Student: Which surface of the target does the binder cover?

Tutor: A mostly helical patch, with a few neighboring loop residues, on the twitching motility protein PilT from Nocardia. All structures and binding effects here are computed estimates, untested by experiment.

Student: The target sequence, possibly a single domain, is MNPAALSGVVLDLAAVRGWCRRDPYPHAIAWATVESGNTLIVPATVLTAARAQVPSDQLDILAALIDMPHTLVPTLDRRSAADVGARLVGVDDADPLLSAAHAVHEGISRRWHVLTARPMVLLGINSDVLTDTLP

The starting 75-residue minibinder is DEIIILFDDDVHVVVYDVSNGTIYVFLDDDGDILLIVVVRPDRTAYFFTDGDDLYILTVDRDGNVIDFIRFRLRN

Backbone model:
Amino acid sequence: MNPAALSGVVLDLAAVRGWCRRDPYPHAIAWATVESGNTLIVPATVLTAARAQVPSDQLDILAALIDMPHTLVPTLDRRSAADVGARLVGVDDADPLLSAAHAVHEGISRRWHVLTARPMVLLGINSDVLTDTLP
Amino acid sequence: DEIIILFDDDVHVVVYDVSNGTIYVFLDDDGDILLIVVVRPDRTAYFFTDGDDLYILTVDRDGNVIDFIRFRLRN
């Protein structure tokens, strides 16, 4: 029996963009997580990237995700920014990976799955990360 | 005290198996989500909207309603 198996989920950029497009899987996972009384994590750097990329007609559904009481938007302070950056030392072209590295950090810290389209990229950042792959 | 969820004729269902249950997503022809059903061993939850409100209806194995929640969604 595994009564403590319930966990939150970390949404990377692809997951948040899929939510905004109303893709079925991100919505299914998000609402199942909420129903279980668990937390949705949208890392602040993921939110930043999503806000830059999401079309204006999807901003209301982005706000719905962010404004739900079950959603946390962790920021980077001095320590967490250094920890996230340390995972990218030696990675070729690190700038486009900043939000992915933040999502990995949040997933590792909580031992929660990161919902992602790019599990191999995330594993390259930290091989211990748990991923749930978008279809 | 009856809850009835009605669809247009053209409904598509996508099924996801997850570690502690099964998720059914009901879609219209445009790909918009009509209903999400989360089936767990001990209960089933139904997620649906009416206007600006999201409803979560949870029933136990015997069909008894154990929770009924309403959120106001932002537009």

What does the binder mutation F47→W do to predicted affinity?

Tutor: It is expected to reduce it. Neither the start nor this candidate docks convincingly, so no contacts explain the effect of enlarging this strand 4 side chain. The start remains the incumbent, our best design so far.

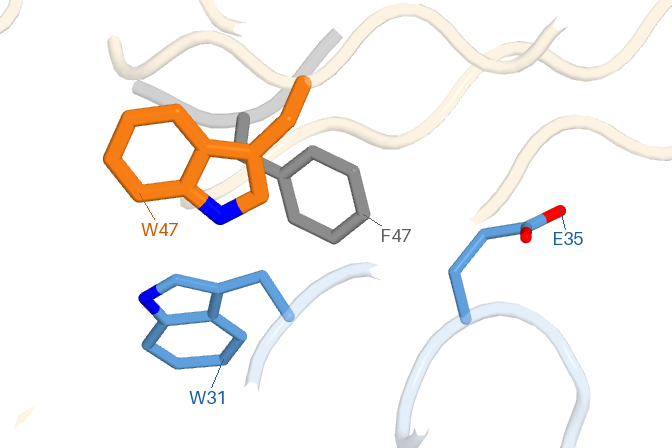
F47→W near target W31 and E35, with the old side chain gray, the new one orange and target residues blue. Only one of the repeated predictions is pictured each time, with dashes for its possible hydrogen bonds; the text follows the consensus of the predictions, so the two can differ.

Student: Rank F47→V against the incumbent: which is predicted to bind more strongly?

Tutor: The candidate appears far stronger in the model and takes over. A credible pose emerges, with V47 against the target's W31. Since tryptophan does worse than phenylalanine and valine much better, I infer that the bulky indole of W31 leaves room only for a compact partner.

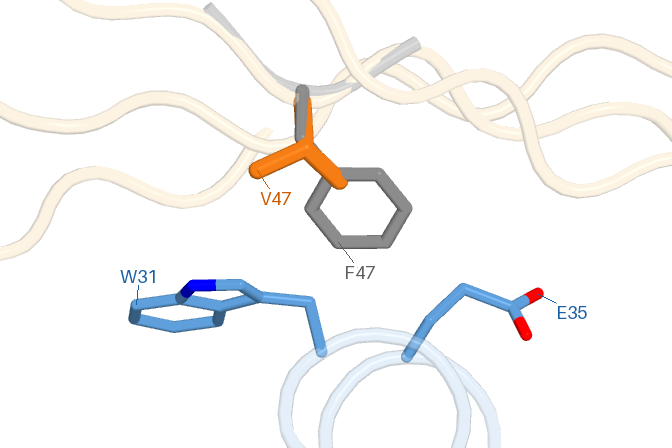
F47→V with target W31 and E35.

Student: Would T49→E be expected to leave the binder binding any differently?

Tutor: Yes, more strongly in the prediction, so it is kept. Threonine, also on strand 4, has no consistent target contact. Glutamate adds length and a negative charge, forming a salt bridge with the target's loop residue R22.

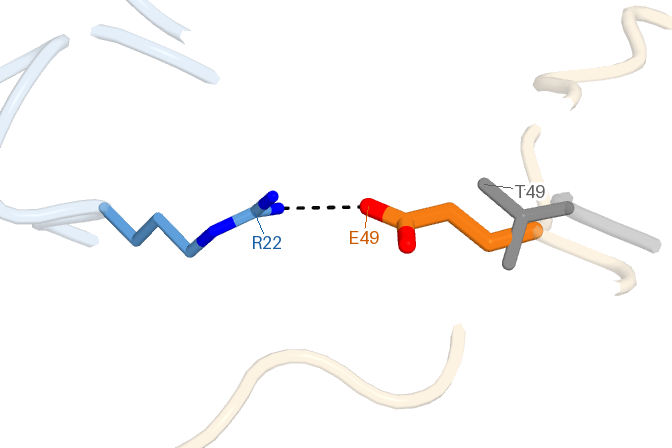
T49→E with target R22.

Student: Is R40→H expected to keep, gain or lose binding?

Tutor: It is likely to keep it, and the incumbent stands. On strand 3, arginine hydrogen-bonds to the backbone of target A32 and forms a salt bridge with target E35. Histidine instead rests against E35 and hydrogen-bonds to it, which apparently compensates.

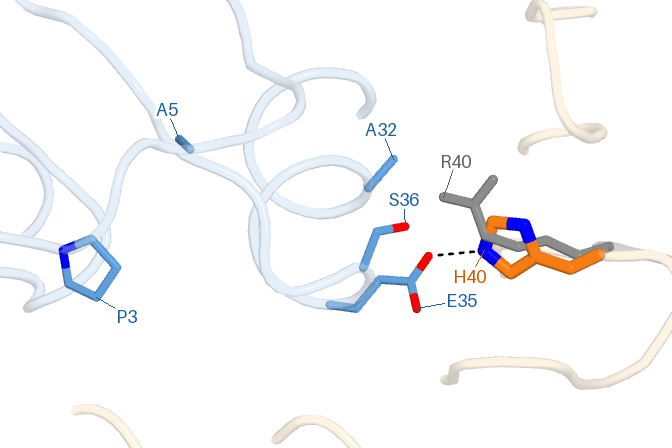
R40→H with target A32, E35 and S36.

Student: How does I33→V affect computed affinity?

Tutor: Predicted affinity falls sharply. The binder's I33 sits in a loop and leans on target H27. Valine is only one carbon smaller, yet the candidate has no reliable pose, suggesting that this contact needs isoleucine's full reach.

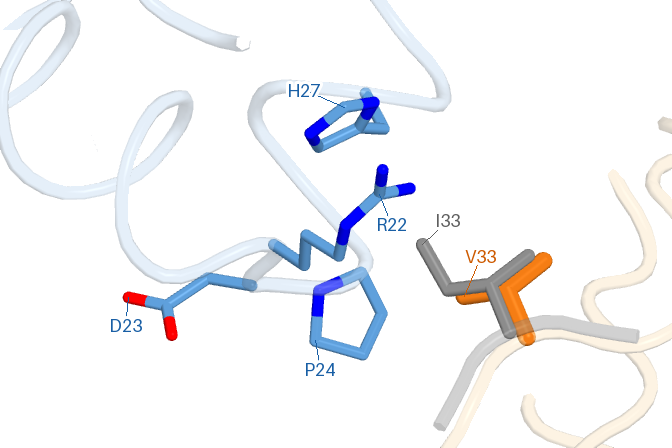
I33→V with target R22, D23, P24 and H27.

Student: Which is expected to bind more strongly, I56→N or the incumbent?

Tutor: The incumbent, by a wide predicted margin. On strand 5, isoleucine touches target W31 and E35, while asparagine retains only W31. The binder's F71 also trades target V34 and H70 for A64, and its I33 picks up target R22. A polar amide probably suits this greasy spot poorly, shifting the fit.

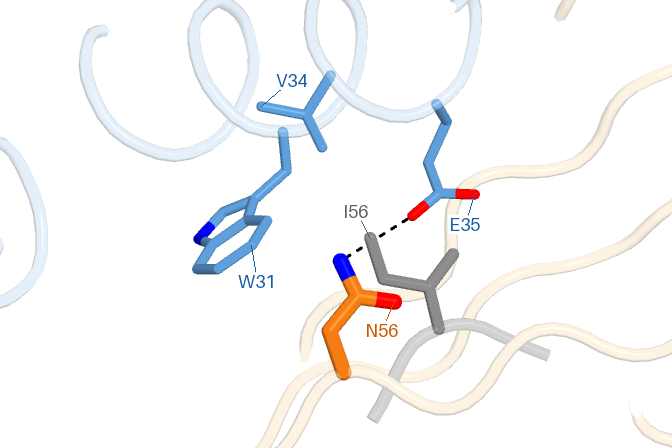
I56→N with target W31, V34 and E35.

Student: Would A45→V change predicted binding?

Tutor: Yes, the model has it much weaker. Alanine on strand 4 lies against target E35, and with valine the docking becomes uncertain. There may be no space for two extra methyl groups.

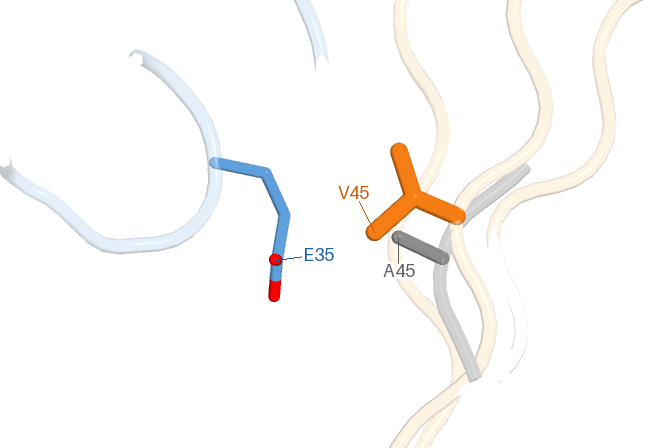
A45→V with target E35.

Student: Is L27→Y predicted to keep, gain or lose binding?

Tutor: It is likely to lose a great deal. Leucine on strand 2 covers target P24, whereas tyrosine finds no stable partner. The binder's V14 now meets P24, and its F71 leaves target V34. The larger, rigid side chain presumably cannot settle against the proline ring.

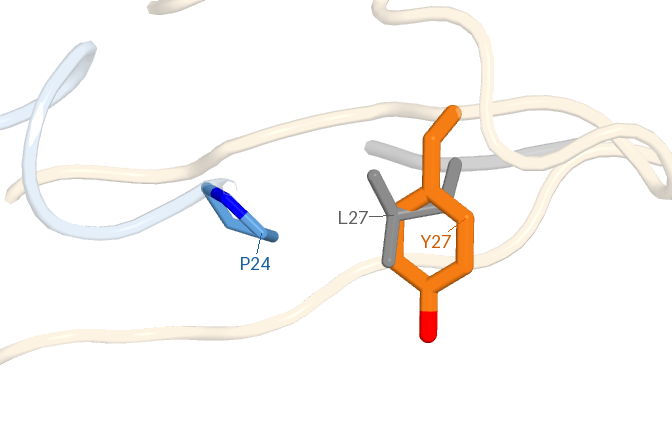
L27→Y with target P24.

Student: What does E49→D do to modeled affinity?

Tutor: It reduces it, by the prediction. Aspartate keeps the charge but loses the salt bridge to target R22 here. Being one methylene shorter probably makes that pairing harder to hold.

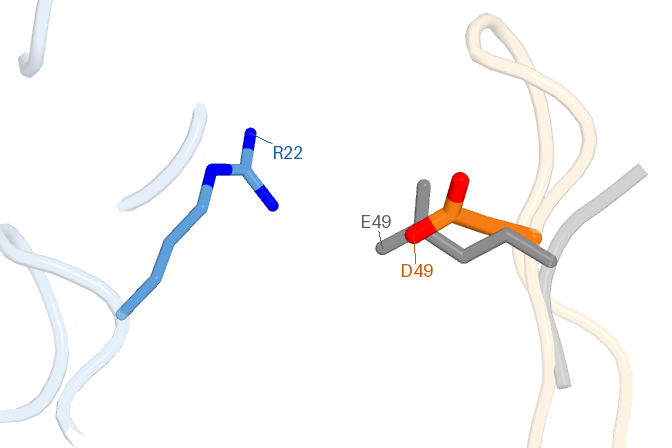
E49→D with target R22.

Student: How does R40→K rank against the incumbent?

Tutor: The incumbent appears far stronger in the prediction. Lysine preserves the salt bridge to target E35 and hydrogen-bonds to target S36, but misses the A32 backbone. Positive charge alone seems insufficient. Histidine also lacks that backbone bond and holds up, so a flat, hydrogen-bonding group may be what counts.

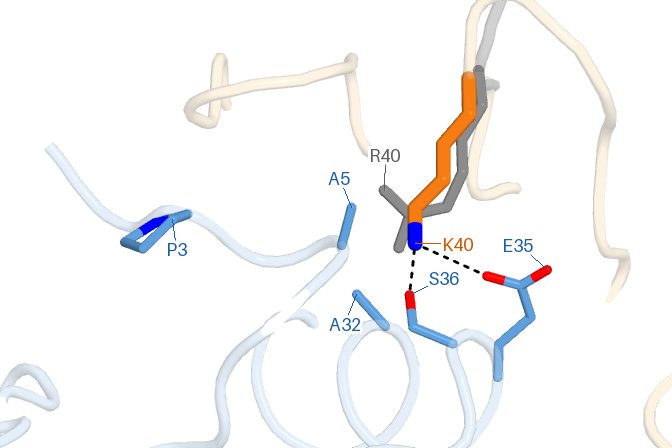
R40→K with target A32, E35 and S36.

Student: Would R43→N be expected to bind any differently?

Tutor: Yes, far more weakly in the model. From strand 4, arginine makes another salt bridge to target E35. Asparagine, short and neutral, only grazes it, so the loss plausibly reflects both reach and charge.

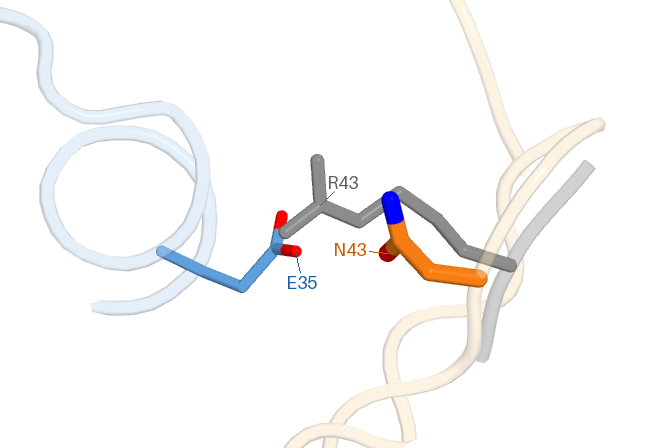
R43→N with target E35.

Student: Is I33→Q expected to keep, gain or lose binding?

Tutor: It is likely to lose heavily. Glutamine still touches target H27, as isoleucine does, so the contacts leave this unexplained. Taken with valine, it suggests that the position needs both sufficient size and nonpolar character.

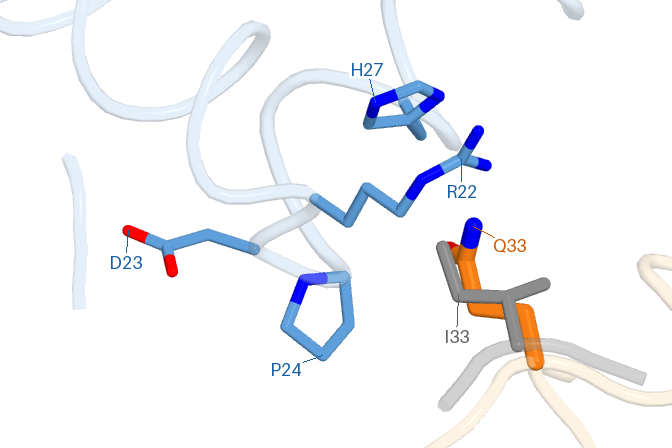
I33→Q with target R22, D23, P24 and H27.

Student: What do Y16→I and R43→N together do to computed affinity?

Tutor: They greatly reduce predicted affinity, and no dependable pose remains. In the incumbent, tyrosine on strand 1 spans target P24, Y25 and A28, while R43 pairs with target E35. R43→N is already very damaging alone, so the share belonging to Y16→I is unknown.

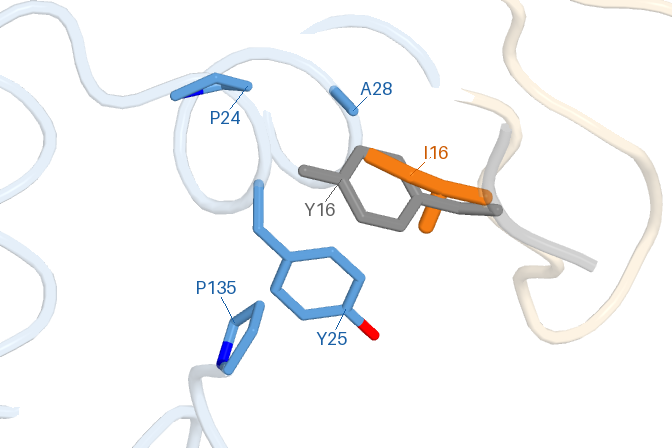
Y16→I, with the candidate overlaid on the incumbent's pose, beside target P24, Y25, A28 and P135.

Student: Rank I36→T against the incumbent.

Tutor: The incumbent is predicted to bind much more strongly. Isoleucine on strand 3 nestles against target H27 and A28, and threonine holds neither. Both side chains are beta-branched, so the smaller size and polar hydroxyl are the likely problems.

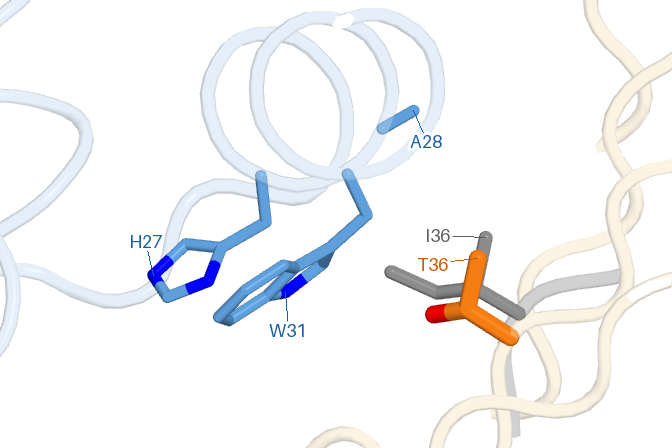
I36→T with target H27, A28 and W31.

Student: Would V18→D with E49→D alter predicted binding?

Tutor: Yes, modeled binding is far weaker. Valine on strand 1 brushes target I29, and aspartate loses that touch. D49 does bridge to target R22 this time, but the binder's R40 releases the backbone of target A32. E49→D already hurts alone; a charge beside nonpolar I29 may add to the cost, though V18→D has no separate test.

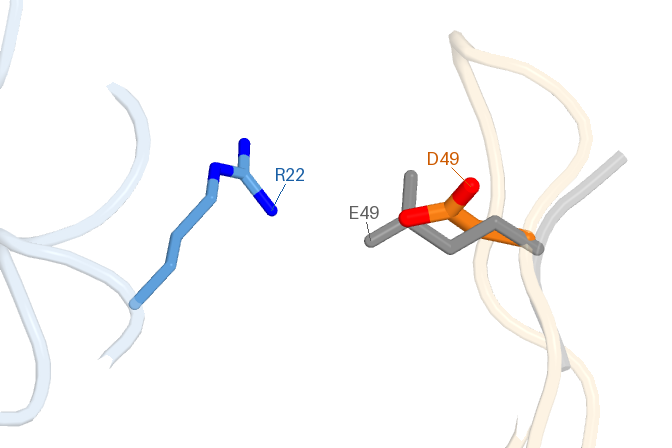
E49→D, from the double mutant, with target R22.

Student: Is E49→R expected to keep, gain or lose binding?

Tutor: A large loss is likely. The salt bridge to target R22 disappears, arginine finds no lasting contact, and the binder's L27 slips off target P24. Repulsion between the arginines is a reasonable explanation.

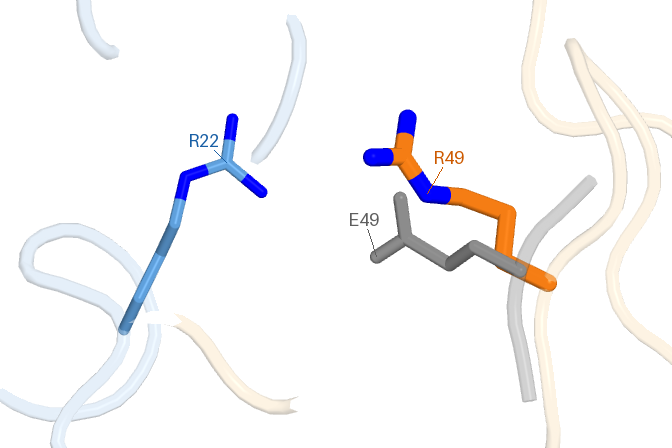
E49→R with target R22.

Student: How does R40→T affect modeled affinity?

Tutor: It lowers it steeply in the prediction, leaving no trustworthy pose. Threonine is probably too short to replace either arginine's bonds to target A32 and E35 or histidine's hold on E35.

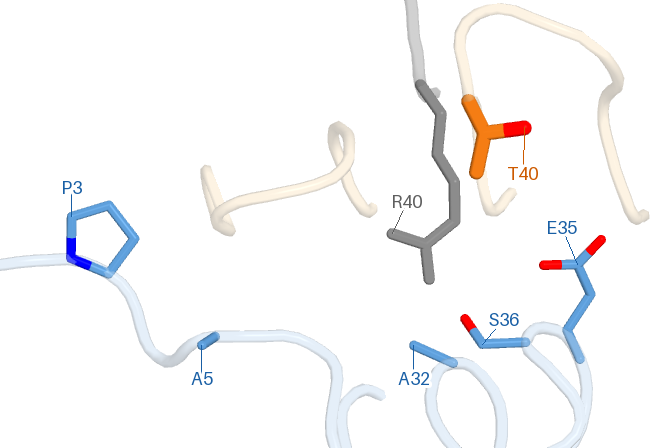
R40→T with target A32, E35 and S36.

Student: Which is predicted to bind more strongly, G21→M with V38→I or the incumbent?

Tutor: The candidate appears stronger in the model and becomes the incumbent. Glycine on strand 2 offers no regular contact, while methionine reaches target A32. On strand 3, isoleucine stays against A32, as valine does. The binder's V18 also settles onto target Y25 and I29. Fuller nonpolar coverage may explain the gain, but neither mutation can be credited separately.

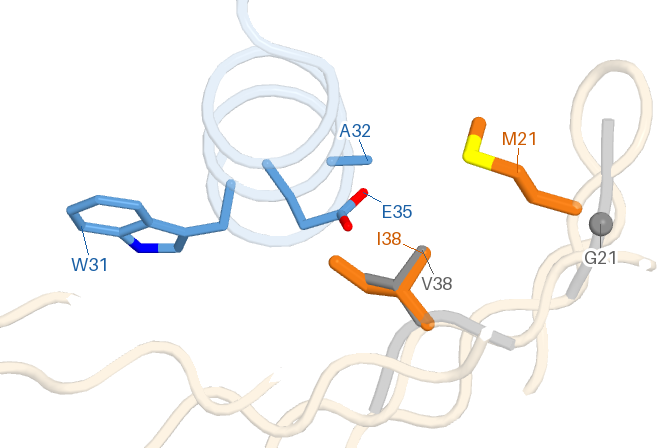
G21→M and V38→I with target W31, A32 and E35.

Student: Which design comes out best overall?

Tutor: That one, carrying F47→V, T49→E, G21→M and V38→I. It has a confidently modeled interface and is predicted to bind far better than the start. Its sequence is DEIIILFDDDVHVVVYDVSNMTIYVFLDDDGDILLIVIVRPDRTAYVFEDGDDLYILTVDRDGNVIDFIRFRLRN

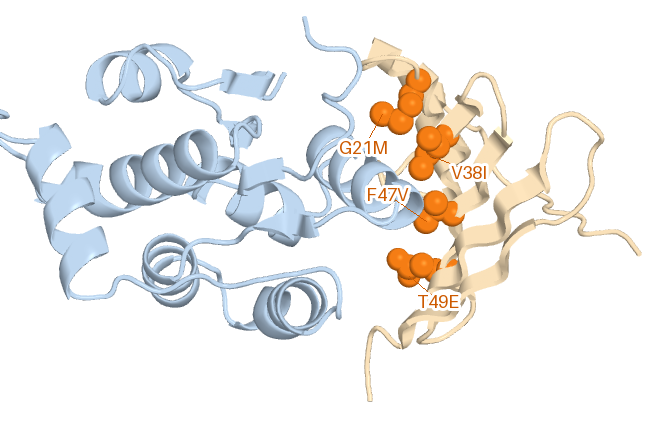
The final complex, with the target pale blue, the binder pale orange and side chains that differ from the start as orange spheres.

Student: What does this target want from a binder?

Tutor: The predictions favor a closely fitted, largely nonpolar sheet over the target's helix. The binder's V47, L54, I56 and F71 surround target W31, with a compact side chain preferred at 47. Isoleucines at 33 and 36 meet target H27, while Y16, V25 and L27 cover target P24. The binder's V18 and I23 extend the packing, and M21 and I38 enclose target A32.

The charged sites favor specific partners. Target R22 prefers glutamate at binder position 49. Target E35 prefers arginine at 43, arginine or histidine at 40, and a small alanine at 45.

The predictions argue against extra bulk at binder positions 27, 45 and 47, polar replacements at 33, 36 and 56, trimming I33, and positive charge at 49. Even swaps that preserve charge, such as R40→K and E49→D, are expected to weaken binding, so reach and shape deserve as much attention as charge.